Side-chain swaps in a nanobody directed at FliT

The target is the flagellar protein FliT from the PVC group: MSDQEIIAVLVKERERCRQLVQLYQSLRAARDQGALPDPEVLQTANRILTQVLTHIRDLPRKPSTSLDTEDNRQEARRLLREIGDLLERAIVAERETRERATPKPAPPAGAVMNRAMRMYAGT

The starting nanobody, numbered sequentially like the target, is: QVQLVESGGGLVQPGGRLRLSCAASGFTDIPFRMQWYRQSPGTERELVAAIGVWSGRTDYGDSVKGRFTISRDNAKTTVYLEMNSLKPEDTATYYCSALTHRTEYWGRGTQVTVSS

The two are predicted to dock like this:
Amino acid sequence: MSDQEIIAVLVKERERCRQLVQLYQSLRAARDQGALPDPEVLQTANRILTQVLTHIRDLPRKPSTSLDTEDNRQEARRLLREIGDLLERAIVAERETRERATPKPAPPAGAVMNRAMRMYAGT
Amino acid sequence: QVQLVESGGGLVQPGGRLRLSCAASGFTDIPFRMQWYRQSPGTERELVAAIGVWSGRTDYGDSVKGRFTISRDNAKTTVYLEMNSLKPEDTATYYCSALTHRTEYWGRGTQVTVSS
Repeated sequence: MSDQEIIAVLVKERERCRQLVQLYQSLRAARDQGALPDPEVLQTANRILTQVLTHIRDLPRKPSTSLDTEDNRQEARRLLREIGDLLERAIVAERETRERATPKPAPPAGAVMNRAMRMYAGT
Repeated sequence: QVQLVESGGGLVQPGGRLRLSCAASGFTDIPFRMQWYRQSPGTERELVAAIGVWSGRTDYGDSVKGRFTISRDNAKTTVYLEMNSLKPEDTATYYCSALTHRTEYWGRGTQVTVSS
């Protein structure tokens, strides 16, 4: 997988994370008005979270062989920090809904993101 | 097994300083967010400060902005709370909290008392 392909994946997943934040914010707003969470919105949010984590999990395992230039490494680092911020915001918003979690197939978010951060962001 | 161990609490005069530490270990799903909460008798627990593990973004309760600083050790899951210009109303039990995707973990707390 080329540097451009890896960065393109990260750009796409950042956009999915922005959508995810919006969906959980809408669920939170409904809860603040005393409404139950919309099952369709919740299902869509869970699907997007699973897609993000799966696509990041499936990125190449060897960062030194995956990103060839310092510019690309810095871009990936920036994108992963932004994705991390969006996921942090989404999870906080999710925990403020009436349903805490689905017993779901989503990959373990901590393991996925920590691996990616070590491999591409240098942490 | 997951452990959150707070330290650094104590008795301090108004205007004084303290640094709280929270050592985290035993996580299999690594936290996204580390937090400090506090609670005084007869009150609800309130957020004092939070730090995003990957983003580094910090959040503070309104009553502590400009006086308290949360930070994290880059190589570890240790989180700090630098408390400056302490006031009697900062007297509380301070709790460390770690947020993972599915679970929130809590430490046992450390007492901070600000008194003349």

All structures and binding outcomes here are predictions from modelled complexes, not measurements.

The first variant applies p.Arg33Pro and p.Ser55Pro to the starting design, the initial reference. Binder Arg33 grazes target Val92, while Ser55 in CDR2 rests on target Asp85 and hydrogen-bonds to Glu88 through backbone and side chain. The variant is predicted to perform far worse than the reference. No reliable complex emerges. Proline lacks both an amide hydrogen and a hydroxyl, which may cost the bonds to Glu88.

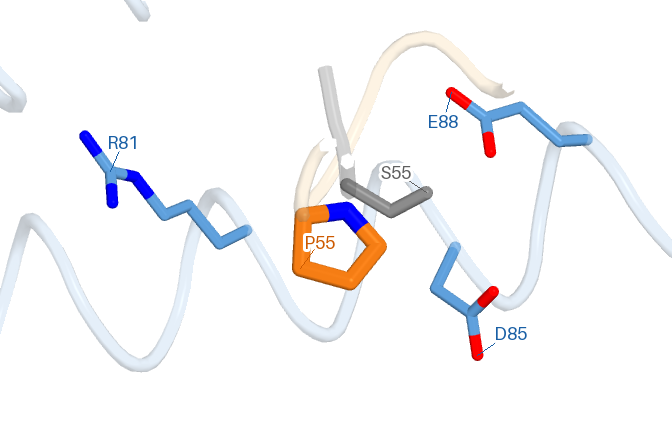
The p.Ser55Pro swap near target Arg81, Asp85 and Glu88, with the old side chain gray, the new one orange and target residues blue. Each close-up shows one of several predicted models, with close polar atoms joined by dashes; some don't hold up in repeat predictions, and the text doesn't count them.

Next come p.Phe32Asn and p.Leu99Gln. Phe32 in CDR1 lies against target Glu88 and Ile91, and Leu99 in CDR3 against target Arg95. The result is likely a far poorer binder. Its placement is uncertain, perhaps because polar amides replace hydrophobic cover on the target helix.

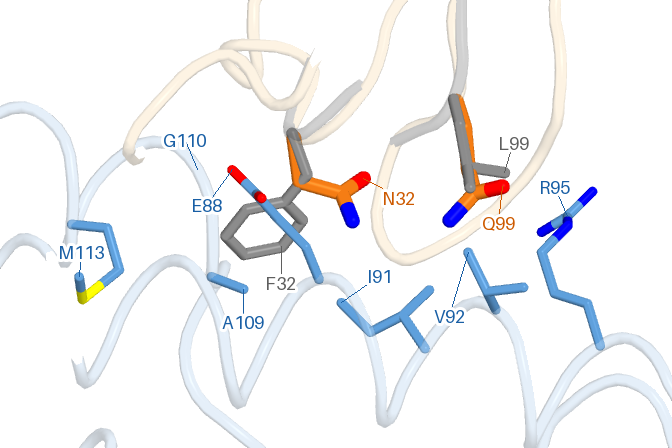
The p.Phe32Asn and p.Leu99Gln swaps near target Glu88, Ile91 and Arg95.

With p.Asp29Gly and p.Val53Asn, the changes fall on an aspartate bonded to the backbone of target Gly110 and a valine whose backbone bonds to target Glu88. They produce much weaker predicted binding. The model finds no convincing fit; glycine forfeits a side-chain bond, and either swap could alter its loop's shape.

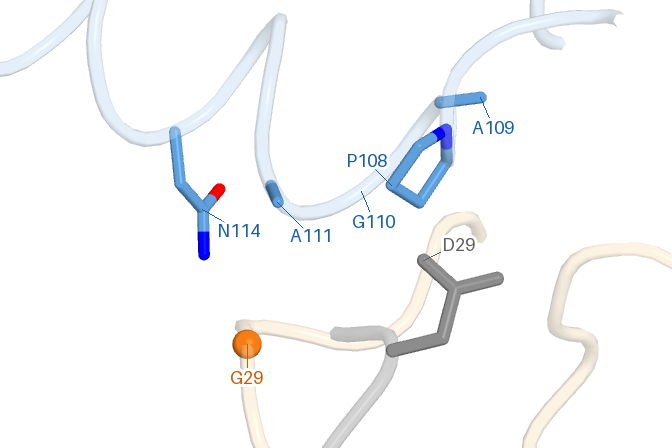
The p.Asp29Gly swap near target Gly110 and Ala111.

The pair p.Arg33Phe and p.Leu99Phe puts rings at the binder positions beside target Val92 and Arg95. This seems to hurt modelled binding severely. No dependable pose results, and the rings may be too bulky for these sites.

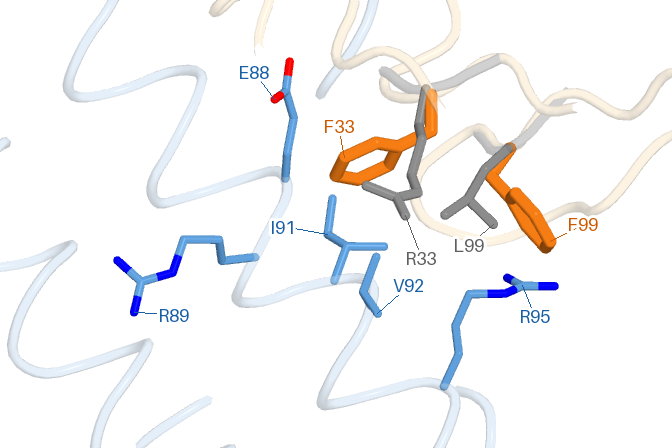
The p.Arg33Phe and p.Leu99Phe swaps near target Val92 and Arg95.

Another variant combines p.Asp29Ala, at the bond to target Gly110, with p.His101Trp, where the CDR3 histidine meets target Leu49, Ile91 and Ala109. Its predicted performance falls far below the reference. The complex is poorly defined, possibly because alanine cannot make that bond or because the indole fits badly.

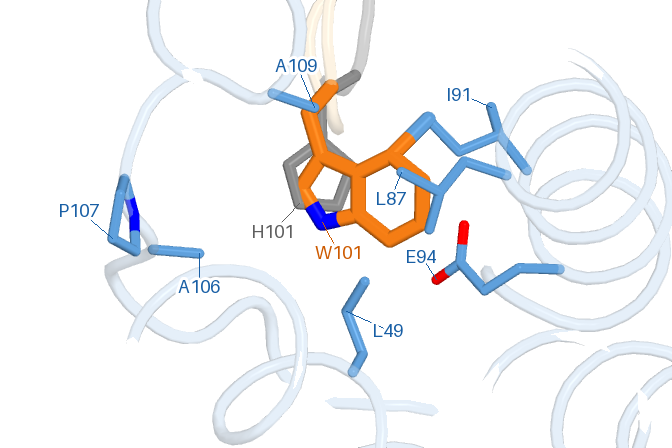
The p.His101Trp swap near target Leu49, Ile91 and Ala109.

The swaps p.Trp54Tyr and p.Thr103Asp follow. Binder Trp54 covers target Gly84 and Met113 and hydrogen-bonds to Asn114 and, by its backbone, Glu88; Thr103 only brushes target Arg95. This variant is likely on par with the reference, which is retained. Tyr54 still covers Gly84 and Met113, but the bonds from binder positions 53 to 55 to Glu88 and Asn114 disappear. Meanwhile the Asp103 backbone bonds to Arg95, binder Asp29 gains target Pro108 and Ala111, and binder Phe32 reaches Gly84. Gains and losses plausibly cancel.

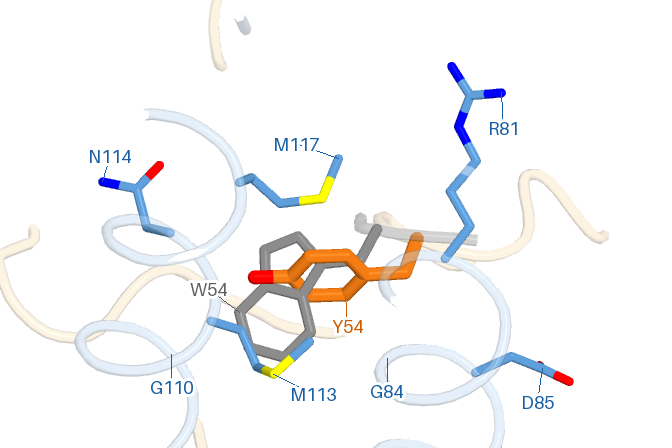
The p.Trp54Tyr swap near target Gly84, Met113 and Asn114.

In p.Trp54Leu with p.His101Asp, the binder gives up the rings facing target Met113 and Ile91. Much weaker binding is predicted. The nanobody cannot be placed reliably, suggesting that leucine covers too little surface or that a carboxylate suits the nonpolar site poorly.

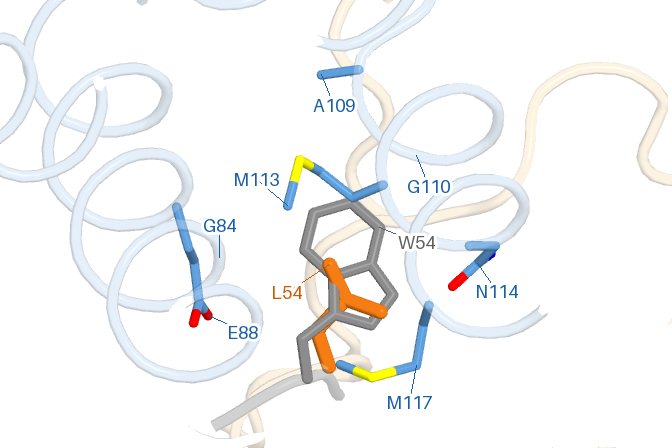
The p.Trp54Leu swap near target Gly84, Met113 and Asn114.

The swaps p.Ser55Asp and p.Arg57Lys alter the serine bonded to target Glu88 and the arginine salt-bridged to target Asp85. They appear very harmful to predicted binding. No credible complex forms. Lysine preserves the charge, so repulsion between the new aspartate and the acidic target residues is the readier explanation, though it is not isolated.

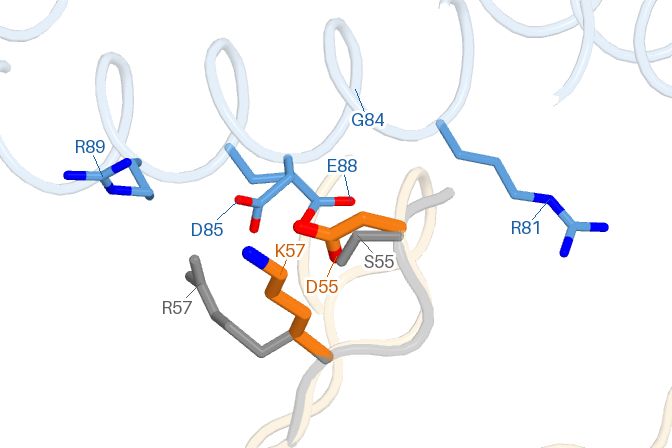
The p.Ser55Asp and p.Arg57Lys swaps near target Asp85 and Glu88.

The next variant carries p.Phe32Ile, over target Glu88 and Ile91, and p.Arg102Leu, where the CDR3 arginine skims target Arg95, Ala101 and Thr102. It is expected to perform far worse than the reference. Its pose is unresolved, hinting that hydrophobicity alone may not replace the flat ring of Phe32.

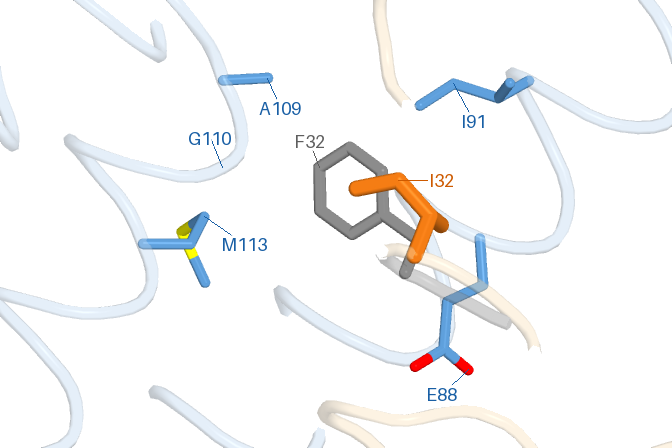
The p.Phe32Ile swap near target Glu88 and Ile91.

The pair p.Phe32Ser and p.Leu99Ile revisits the binder's packing against target Glu88, Ile91 and Arg95. This is likely a poorer binder. Ser32 scarcely reaches Glu88 and Ile91, Ile99 only grazes Ile91 and Arg95, and binder His101 loses target Leu49. Thinner packing probably accounts for the decline.

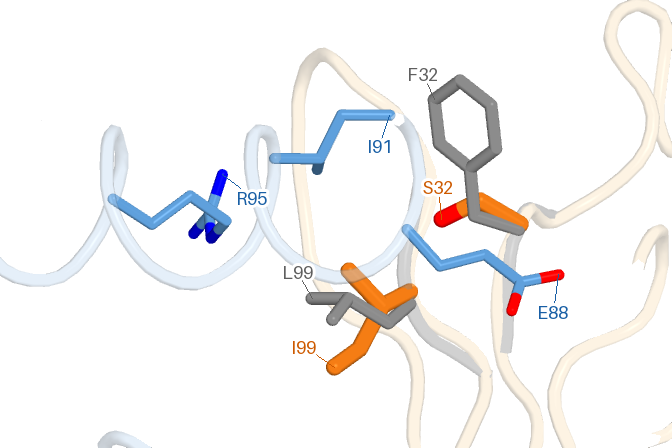
The p.Phe32Ser and p.Leu99Ile swaps near target Glu88, Ile91 and Arg95.

With p.Arg33Trp and p.Leu99Phe, the binder residues beside target Val92 and Arg95 again become aromatic. What they produce is far weaker predicted binding. The model settles on no firm arrangement, consistent once more with crowding.

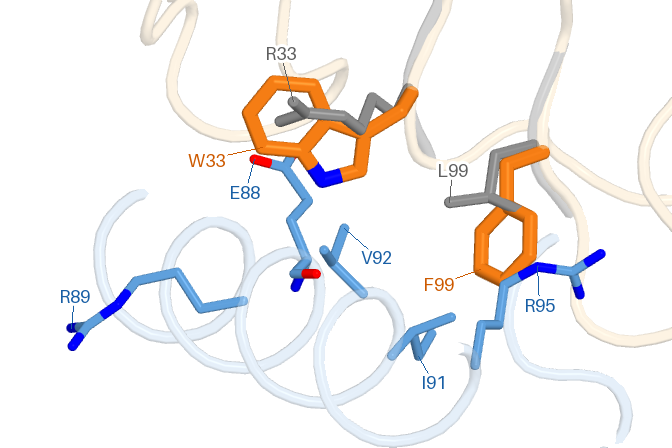
The p.Arg33Trp and p.Leu99Phe swaps near target Val92 and Arg95.

The swaps p.Phe32Arg and p.His101Met replace the binder rings that flank target Ile91. They seem to damage modelled binding greatly. No trustworthy pose remains; flexible chains may cover this surface less well than rings, even with target Glu88 available to the arginine.

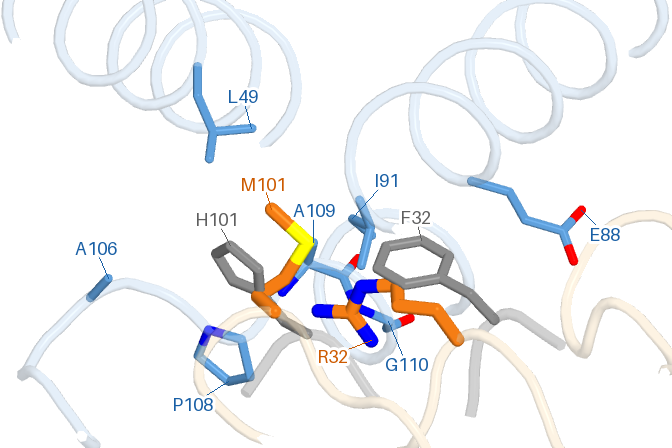
The p.Phe32Arg and p.His101Met swaps near target Leu49, Glu88 and Ile91.

Then p.Arg33Leu and p.Arg57Trp exchange the arginines that graze target Val92 and pair with target Asp85. The variant is predicted to fare far worse than the reference. Its docking is uncertain, and the lost salt bridge is a plausible cause. Every variant lacking Arg33 has also fared badly, which its slight contact does not explain.

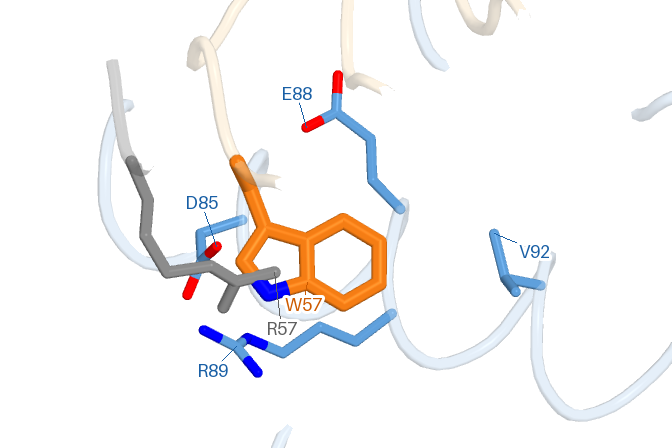
The p.Arg57Trp swap near target Asp85, Glu88 and Arg89.

The pair p.Gly52Tyr and p.Arg102Asn changes a CDR2 glycine at the edge of target Glu88 and the arginine skimming target Arg95, Ala101 and Thr102. It gives a likely better binder and becomes the reference. Tyr52 lies against Glu88, while Asn102 lightly touches target Arg95 and Arg98. The ring may fill vacant space, and removing a positive charge near target arginines may ease repulsion.

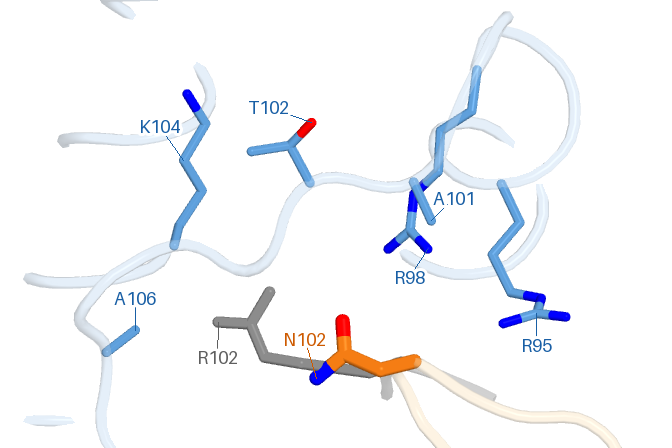
The p.Arg102Asn swap near target Arg95, Arg98 and Lys104.

On this background, p.Tyr52Leu and p.Leu99Phe alter the packing on target Glu88 and Arg95. Predicted binding is much weaker. No reliable pose is found. Phe99 has now fared badly with three different partners, which casts suspicion on its bulk without clearing Leu52.

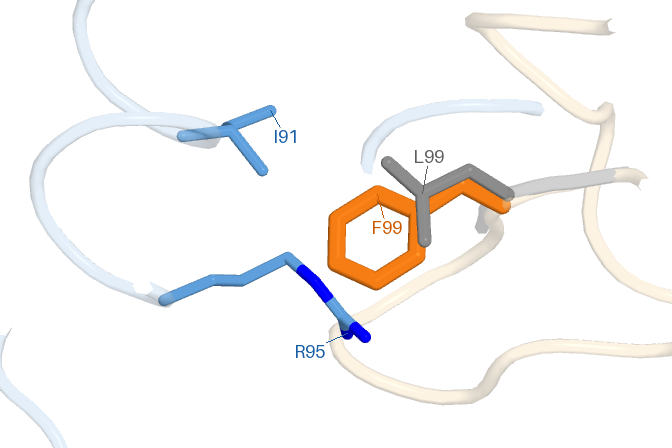
The p.Leu99Phe swap near target Ile91 and Arg95.

The swaps p.Thr100Ser and p.His101Tyr are neighbours in CDR3. Thr100 brushes target Arg95; His101, in the current reference, rests on target Ile91 and bonds through its backbone to Arg95 and Arg98. The pair seems to help predicted binding, and both swaps are carried forward. The Ser100 backbone bonds to Arg95. Tyr101 keeps the histidine's contacts, adds packing on target Glu94, Arg98, Ala106 and Pro107, and hydrogen-bonds to Glu94. A ring tipped with a hydroxyl appears to suit this partly polar site, though the serine may share the credit.

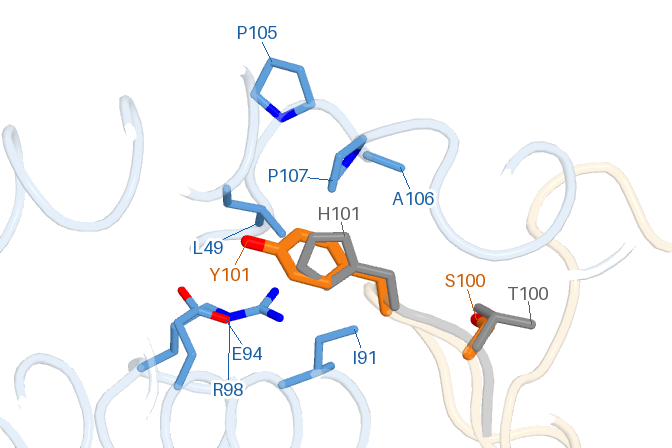
The p.Thr100Ser and p.His101Tyr swaps near target Ile91, Glu94, Arg98 and Pro107.

Next, p.Tyr52Phe and p.Leu99Thr modify the binder residues lying on target Glu88 and Arg95. The variant is predicted to outperform the reference and replaces it. Phe52 stays against Glu88, suggesting that the hydroxyl is dispensable, while Thr99 makes only glancing contact with Arg95. These contacts do not explain the gain.

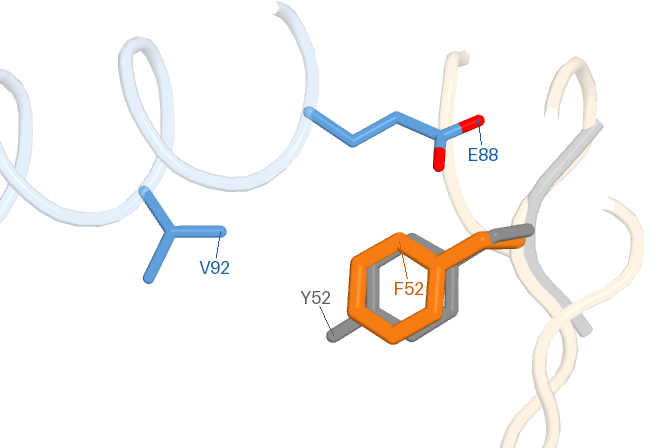
The p.Tyr52Phe swap near target Glu88 and Val92.

The swaps p.Ser55Gln and p.Glu104Gln affect the serine bonded to target Glu88 and the CDR3 glutamate salt-bridged to target Arg95. This is likely a far poorer binder, so the reference stands. The complex is ill defined; glutamine may be too long at position 55, and it lacks the charge at position 104.

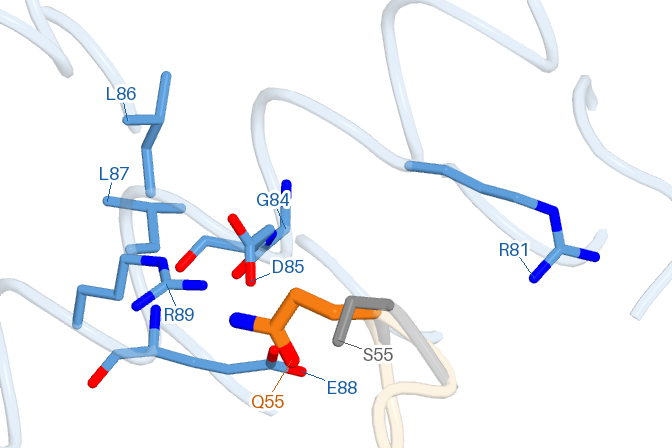
The p.Ser55Gln swap near target Asp85 and Glu88.

The best design overall carries p.Gly52Phe, p.Leu99Thr, p.Thr100Ser, p.His101Tyr and p.Arg102Asn. It has a confidently modelled interface and is predicted to bind far better than the start.

Its sequence is: QVQLVESGGGLVQPGGRLRLSCAASGFTDIPFRMQWYRQSPGTERELVAAIFVWSGRTDYGDSVKGRFTISRDNAKTTVYLEMNSLKPEDTATYYCSATSYNTEYWGRGTQVTVSS

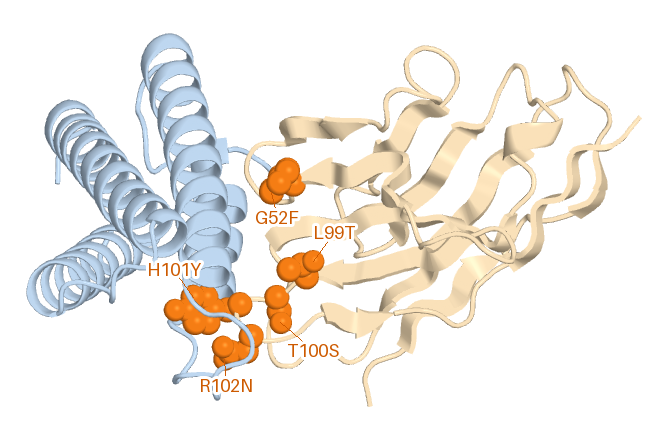
The whole final complex, with the target pale blue, the binder pale orange and side chains differing from the start as orange spheres.

The predictions favor aromatic cover along the target helix from Gly84 to Arg95. Binder Phe32 spans Glu88, Ile91, Val92 and Arg95, Phe52 lies on Glu88, and Trp54 bridges this helix to target Met113 and Asn114, with tyrosine a possible substitute. Binder Tyr101 reaches from Ile91 to the target loop at Ala106 and Pro107 while bonding to Glu94.

Around these rings, the models favor complementary polar groups: a small Ser55 and the CDR2 backbone for target Glu88, a positive Arg57 for target Asp85, and a negative Glu104 for target Arg95. Compact Thr99 and Ser100 suit the stretch beside Arg95, and neutral Asn102 bonds to target Arg98 and the Lys104 backbone. Because the swaps come in pairs, individual preferences remain inferences. On that evidence, the predictions argue against losing the rings at binder positions 32 and 54, placing phenylalanine at 99, substituting tryptophan, aspartate or methionine at 101, removing either salt bridge, or replacing Asp29, Arg33 or Ser55.